# Nanobody edits against the nucleoid-associated protein IAA97_09590

The target is the nucleoid-associated protein IAA97_09590 from Candidatus Ornithospirochaeta.

Target sequence: MFPNMNPFELMKTMGSIQSQMKTIKEELSKITATGSAGAGLVEATVNGEFMVQKITISDSAMAMNDKGAIEVLTASAINDAINKVKEKTEERSRELLQEIQRKN

Starting nanobody, numbered sequentially along its chain: QVQLQESGGGLVQAGGSLRLSCAASRSTDGMNFLNWYRQPPGMQRELVATISKGDITNYADSVKGRFTISRDRARNTVYLQMNSLKPEDTGVYYCNAIRVNRGRFSYSEYWGQGTQVTVSS

In silico complex, binder last:
Amino acid sequence: MFPNMNPFELMKTMGSIQSQMKTIKEELSKITATGSAGAGLVEATVNGEFMVQKITISDSAMAMNDKGAIEVLTASAINDAINKVKEKTEERSRELLQEIQRKN
Amino acid sequence: QVQLQESGGGLVQAGGSLRLSCAASRSTDGMNFLNWYRQPPGMQRELVATISKGDITNYADSVKGRFTISRDRARNTVYLQMNSLKPEDTGVYYCNAIRVNRGRFSYSEYWGQGTQVTVSS
């Protein structure tokens, strides 16, 4: 650690860290994963910020007119997508950290 | 815990018919969906037909008018009657059941082992 860093050097270092963090957040937001439930009757796509991007309910599920079943399957598909995207974002975060360490 | 076992697959000439059966080890009355899927050679598994708890049916466009899903509640058996078979109907056919557990806000899915259907030209 460099405890005697002058105020100008400290501000530059913090600005670089903030810029790197913004880049990481932007990359993670572009990662997506698709989860499914009911053997594919409902699918959901979630990004690395855990925002739902798309929900697809099959014609078969809609035709059955079973609201309660669709509600459970939709939540399950979203949770499955969240679990999958957690794995992808963890992997990508490690790669980005290694890349940052190599440059510095 | 529900076990599903398919039967009735085999080799058939184009234009022919087969009837697949799916025997369940327990009652199917509580299943929200009973499905037939197929996996063509080298392709992803695809939904073919669905019958709901209320006996409402739905079919993939590729099989409408040729395939009929039905069930016998007393025998715990789901059927797929396949008529006017085409070579593109070749694949492994899987029986599938979905039970939704509203109290736990979850679902269970059950799969058979599959039965081979081969349609020769």

All structures and effects on binding described here are computed, reflecting a prediction model's assessment of each interface rather than any measurement.

## Contacts across the binding loops

The first mutant of the nanobody is Ile56Leu/Ser106Gly/Glu109Arg. In the starting sequence, the initial working design, Ile56 of CDR2 rests against the target's Met64. In CDR3, Ser106 grazes target Val72 and Glu109 hydrogen-bonds to the backbone of target Ala39. The mutant is predicted to bind far worse and is set aside. It cannot be placed reliably on the target, so its contacts are unknown. The charge reversal or a loop loosened by glycine could be responsible.

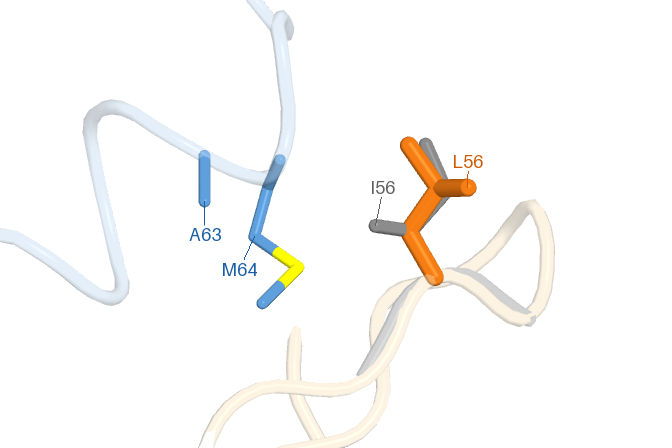
Ile56Leu, overlaid on the working design's pose near target Ala63 and Met64, with the old side chain gray, the new one orange and target residues blue. Each close-up shows one of several predicted models, with close polar atoms joined by dashes; a bond that most other predictions lack is treated as absent in the text.

Asn32Arg/Asn58Ser/Glu109Tyr replaces polar binder residues in all the CDRs. Asn32 of CDR1 hydrogen-bonds to target Asp66, Asn58 of CDR2 bonds to target Ser60 and lies against Ala63, and Glu109 reaches the target's Ala39 backbone. Predicted binding is much worse, and the edits are dropped. No dependable pose emerges, which leaves open whether any one substitution or their combination does the damage.

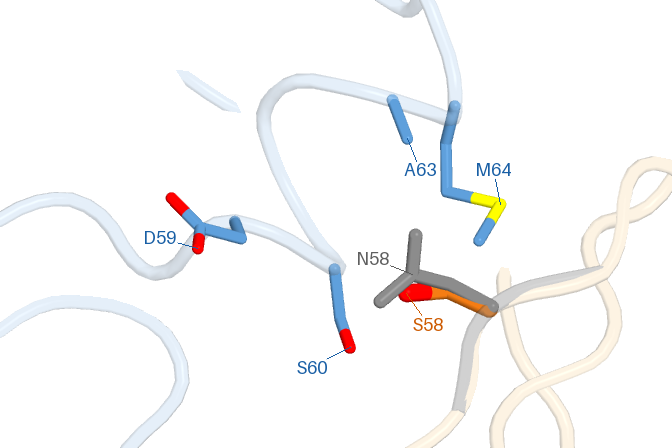
Asn58Ser, overlaid on the working design's pose beside target Asp59, Ser60, Ala63 and Met64.

In Asn35Asp/Arg102Ile/Tyr107Leu, the outgoing Asn35 of CDR1 only brushes target Leu41, while Arg102 of CDR3 leans on target Gly68. Tyr107, also in CDR3, covers the target's Ala37, Gly38, Leu73 and Ser76 and hydrogen-bonds to the Gly38 backbone. This mutant is predicted to bind far worse and is discarded. Its pose is uncertain. Losing so well-connected a tyrosine is a plausible cause, though a new charge near Leu41 may also contribute.

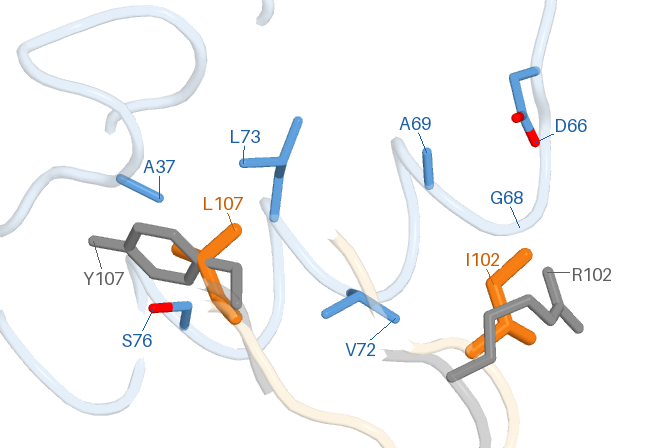
Tyr107Leu and Arg102Ile, with target Ala37, Gly68, Val72, Leu73 and Ser76.

## The CDR1 and CDR2 face

Phe33Leu/Asn35Phe/Thr50Ser alters the binder's neighbouring CDR1 and CDR2 surfaces. Phe33 sits among target Leu41, Met64 and Ala69, Asn35 skims target Leu41, and Thr50 meets target Ser60 and Met64. The mutant is predicted to bind about equally well, so the working design stands. Leu33 exchanges target Ala69 for Ser60, Phe35 settles against target Leu41, and Ser50 hydrogen-bonds to Ser60. The binder's Ser52 gains a bond to the target's Ala63 backbone, while Asn58 and Glu109 lose their hydrogen bonds. Gains and losses may cancel, with the new ring at 35 perhaps compensating for the one removed at 33.

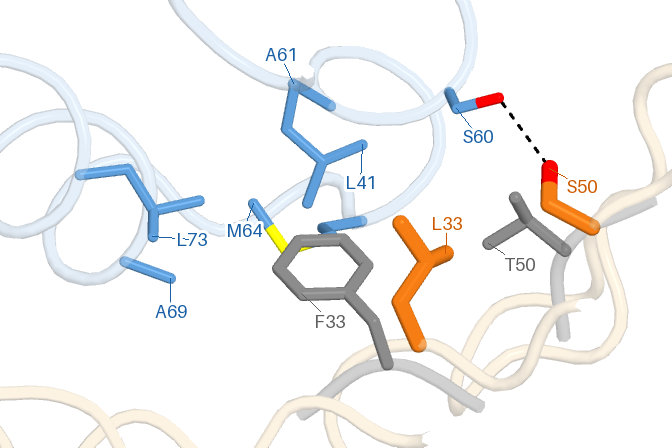
Phe33Leu and Thr50Ser, with target Leu41, Ser60, Met64 and Ala69.

Thr50Ala shortens just the CDR2 side chain that contacts target Ser60 and Met64. Predicted binding is essentially unchanged, and threonine stays. Ala50 hardly reaches either residue, and the bond from the binder's Asn58 to target Ser60 disappears. Neither the threonine's packing nor that bond seems to contribute much.

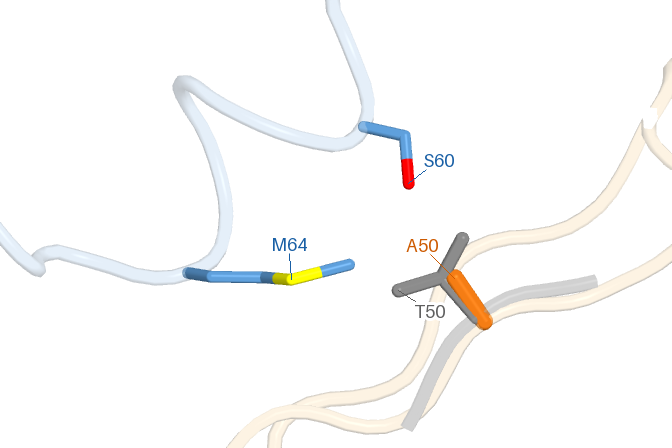
Thr50Ala beside target Ser60 and Met64.

## Around the target's Ala37 to Ala39 segment

The next mutant is Ser52Ile/Phe105Arg/Tyr107His. Ser52 of CDR2 touches target Met64, Phe105 of CDR3 lies across the helical target residues Glu71, Val72 and Ala75, and Tyr107 bridges the target's Ala37 and Gly38 to Leu73 and Ser76. It is predicted to bind worse and is not kept. Ile52 extends to target Ser60 and Ala63, but Arg105 retains only a glancing contact with Val72. His107 keeps target Ala37 and Leu73 and hydrogen-bonds to Ser76, leaving the Gly38 backbone to the binder's Tyr37 and Glu109. Reduced nonpolar coverage by CDR3 may outweigh the added contacts.

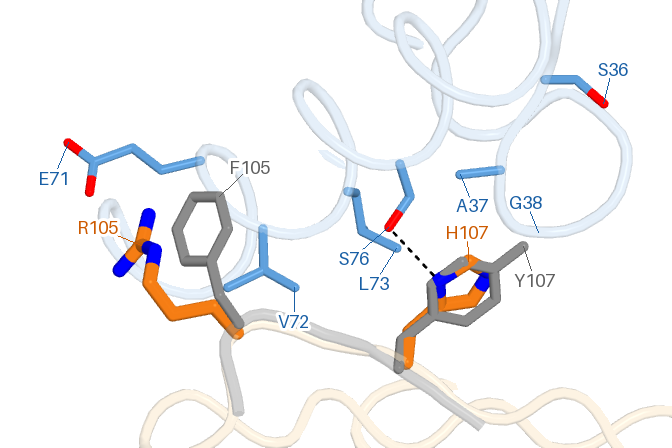
Tyr107His and Phe105Arg, with target Ala37, Gly38, Glu71, Val72, Leu73 and Ser76.

Thr57Pro/Asn58Gly/Tyr107Ser combines edits at binder Thr57, which has no persistent target contact, Asn58, which meets target Ser60 and Ala63, and Tyr107, which lies between target Gly38 and Leu73. The prediction is for much worse binding, and the mutant is rejected. It has no credible pose. Serine is probably too small to fill the tyrosine's place, and adjacent proline and glycine residues could also distort CDR2.

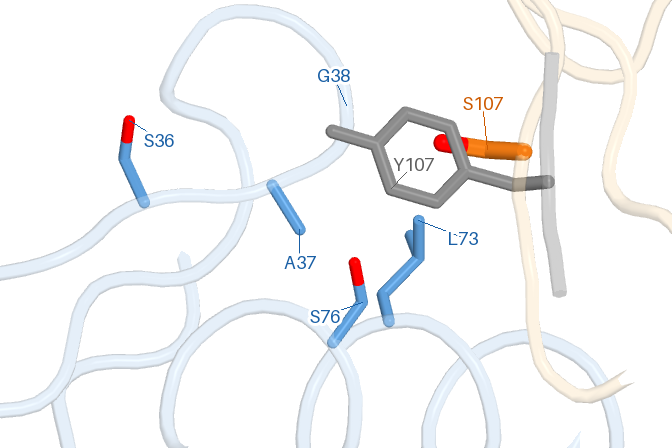
Tyr107Ser, with target Ala37, Gly38, Leu73 and Ser76.

Tyr107Arg changes only the binder residue covering target Ala37, Gly38, Leu73 and Ser76. It is predicted to bind far worse, so tyrosine remains. No convincing complex is modelled, and here the loss belongs to one edit. A flat, neutral ring apparently suits this uncharged patch of small and aliphatic residues much better than a flexible, charged chain.

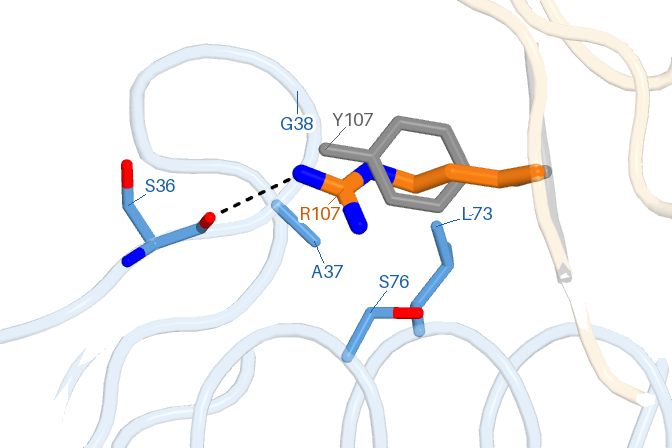
Tyr107Arg, with target Ser36, Ala37, Gly38, Leu73 and Ser76.

Glu109Gln removes the charge from the CDR3 residue bonded to the target's Ala39 backbone. The predicted effect on binding is negligible, and the edit is not adopted. Gln109 only brushes target Gly38 and Ala39, while the binder's Tyr37 gains a bond to the Gly38 backbone and its Ile98 reaches target Leu41. The glutamate's charge and hydrogen bond thus appear dispensable, at least when a similarly sized residue takes its place.

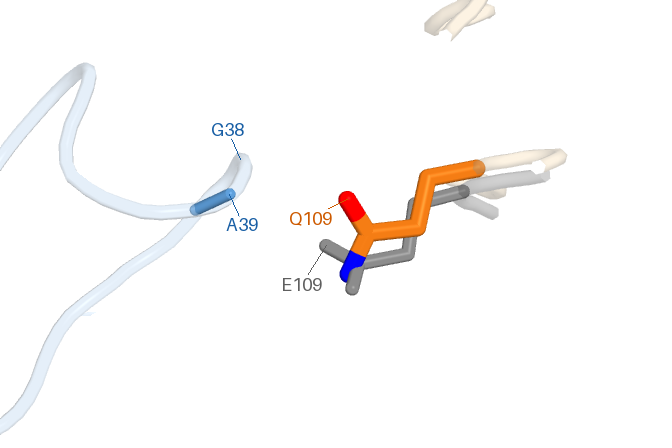
Glu109Gln beside target Gly38 and Ala39.

## The target's helical surface

Asn58Trp places a large aromatic residue in CDR2, where asparagine hydrogen-bonds to target Ser60 and contacts Ala63. This mutant is predicted to bind better and becomes the working design. Trp58 gives up the bond but spreads over the target's Asp59, Ser60 and Ala63. These short side chains probably leave room for the indole to lie against the helix, burying surface that is worth more than the lost bond.

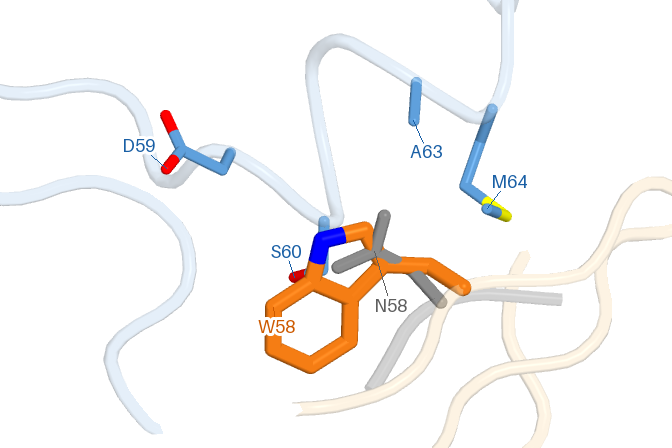
Asn58Trp, with target Asp59, Ser60, Ala63 and Met64.

On this background comes Ile56Leu/Gly103Lys/Phe105Met. The binder's Ile56 contacts target Met64, Gly103 of CDR3 has no lasting partner, and Phe105 now rests on target Val72 and Ala75. Predicted binding is better, and all three edits pass into the working design. Leu56 keeps target Met64, Lys103 makes no stable contact, Met105 holds only target Val72, and the binder's Arg102 also reaches Val72. These contacts do not explain the gain, and no edit can be credited alone. Leu56 is evidently tolerated here, despite its presence in the first mutant.

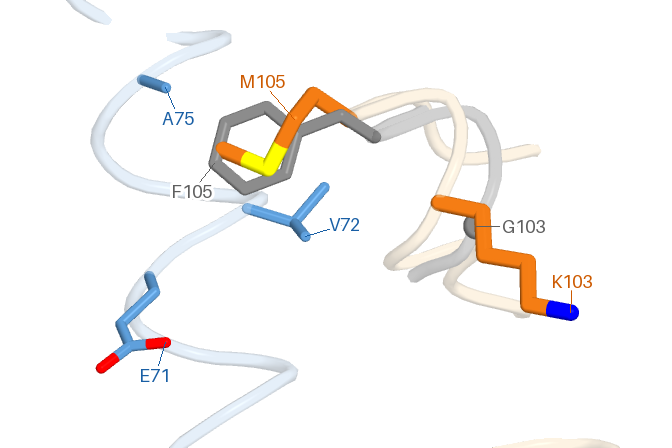
Phe105Met and Gly103Lys, with target Glu71, Val72 and Ala75.

Ser52Tyr/Met105Gln/Tyr107Asp edits the binder residues that meet, respectively, target Met64, Val72 and the patch around Gly38 and Leu73. The mutant is predicted to bind far worse and is abandoned. Tyr52 still touches Met64, whereas Gln105 merely skims target Val72, Ala75 and Ser76. Asp107 contacts target Ala37 and Leu73 and hydrogen-bonds to both Gly38 and Ser76. The binder's Arg102 gains a salt bridge to target Asp66, but its Asn32 loses Asp66, and both Asn32 and Phe33 leave target Ala69. New polar interactions seem unable to replace the lost packing, and partly burying an aspartate may add to the cost.

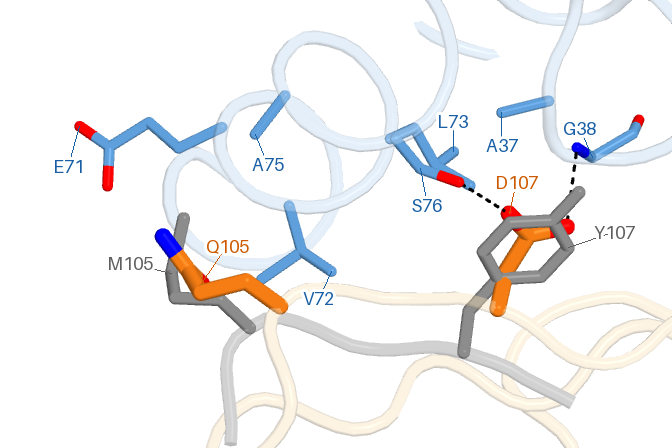
Tyr107Asp and Met105Gln, with target Ala37, Gly38, Val72, Leu73 and Ser76.

Arg102Thr replaces a CDR3 residue that, in the working design, lies on target Gly68 and Val72 and forms a salt bridge with Glu71. Predicted binding stays about the same, and arginine is retained. Thr102 preserves the packing without the salt bridge, suggesting that this charge pair adds little, perhaps because it competes with water.

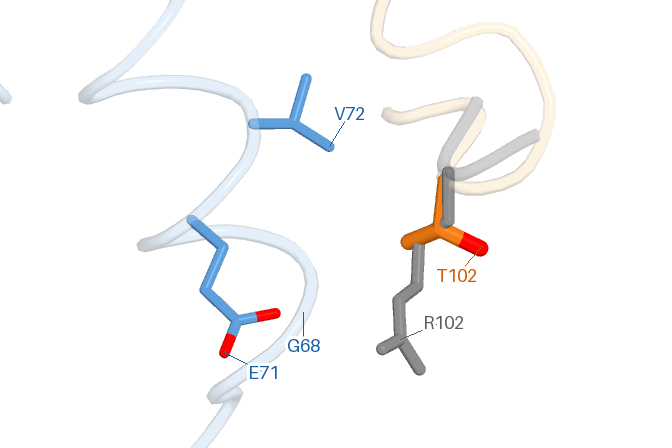
Arg102Thr, with target Gly68, Glu71 and Val72.

## The surface around target Gly38 and Leu41

Ile98Val trims the CDR3 residue that sits against target Gly38. It is predicted to bind no better and no worse, leaving the working design intact. Val98 keeps that contact, the binder's Leu56 picks up target Asn65, and Tyr107 loses its bond to the Gly38 backbone. Either branched side chain appears adequate, and the tyrosine's value may lie more in its ring than in that bond.

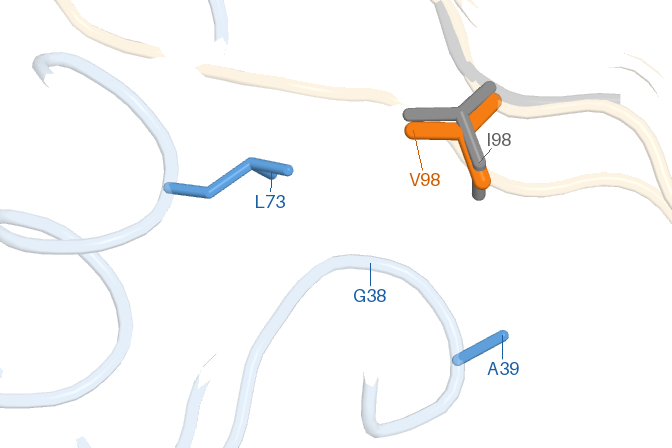
Ile98Val, with target Gly38, Ala39 and Leu73.

Phe33Leu, this time alone, removes a CDR1 ring that now contacts target Leu41, Met64, Ala69 and Leu73. The mutant is predicted to bind worse, so phenylalanine stays. Leu33 reaches only Leu41 and Met64. The binder's Asn32 also loses target Ala69, its Thr50 loses Met64, and its Tyr37 loses a bond to the Ala39 backbone, although Leu56 gains target Asn65. Leucine probably underfills this hydrophobic hollow. Its earlier tolerance may have depended on Phe35, Ser50 or the different background.

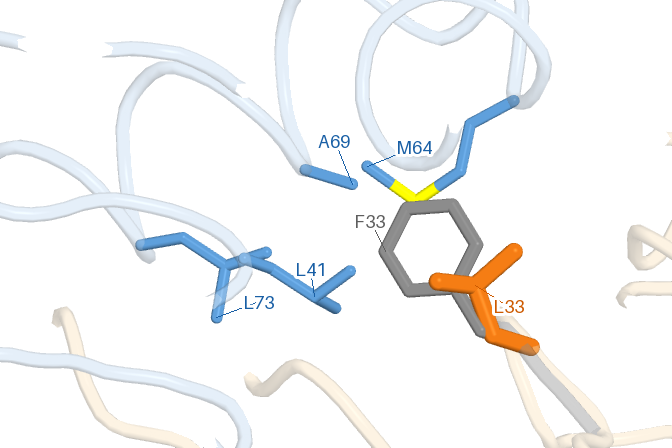
Phe33Leu among target Leu41, Met64, Ala69 and Leu73.

Phe33Lys substitutes a charged chain for the same binder ring amid target Leu41, Met64, Ala69 and Leu73. Binding is predicted to be far worse, and the edit is rejected. Like leucine, Lys33 keeps only Leu41 and Met64. The binder's Asn32 comes away from target Ala69, and both Thr50 and Leu56 from target Met64. The larger penalty plausibly reflects a charge in nonpolar surroundings, on top of incomplete filling.

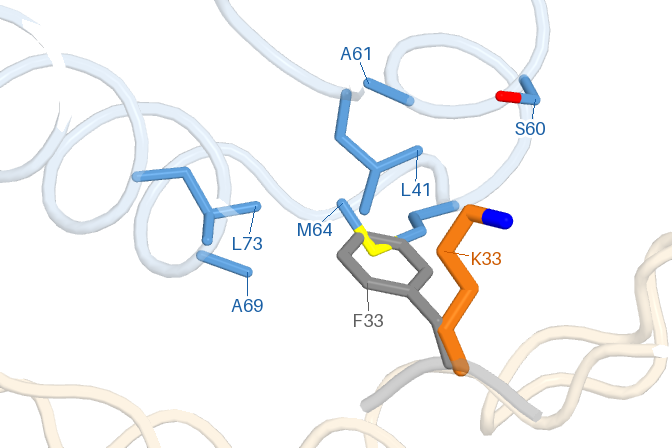
Phe33Lys among target Leu41, Met64, Ala69 and Leu73.

## The interface as a whole

The best design carries Ile56Leu/Asn58Trp/Gly103Lys/Phe105Met. It is predicted to bind far better than the starting nanobody, with moderate confidence in the modelled interface.

Final sequence: QVQLQESGGGLVQAGGSLRLSCAASRSTDGMNFLNWYRQPPGMQRELVATISKGDLTWYADSVKGRFTISRDRARNTVYLQMNSLKPEDTGVYYCNAIRVNRKRMSYSEYWGQGTQVTVSS

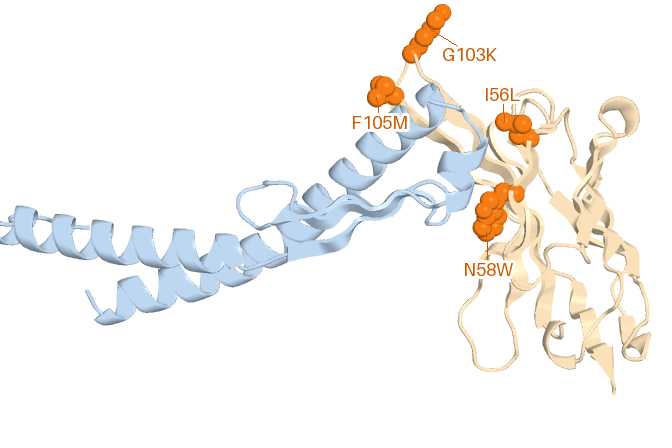
The final complex, with the target pale blue, the binder pale orange and side chains that differ from the start as orange spheres.

The predictions favor broad aromatic packing against this target. At binder position 33 they prefer phenylalanine, filling the hollow among target Leu41, Met64, Ala69 and Leu73. At 107 they prefer tyrosine, spanning target Ala37, Gly38, Leu73 and Ser76, and every mutant lacking it is predicted to bind worse. At 58, tryptophan over target Asp59, Ser60 and Ala63 gives the only predicted gain traceable to a single edit.

Around these anchors, Leu56, Lys103 and Met105 are favored as a set, and nonpolar residues at 105 look safer than polar ones beside target Val72. Binder positions 50, 98, 102 and 109 accept alanine, valine, threonine and glutamine, respectively, with little predicted change. Binder Val100, on target Ala69, Val72 and Leu73, and framework Tyr37 and Trp111, on target Ala39, also line the interface but are untested. The predictions argue against charged or smaller side chains at 33 and 107, and against trading their packing for hydrogen bonds or salt bridges.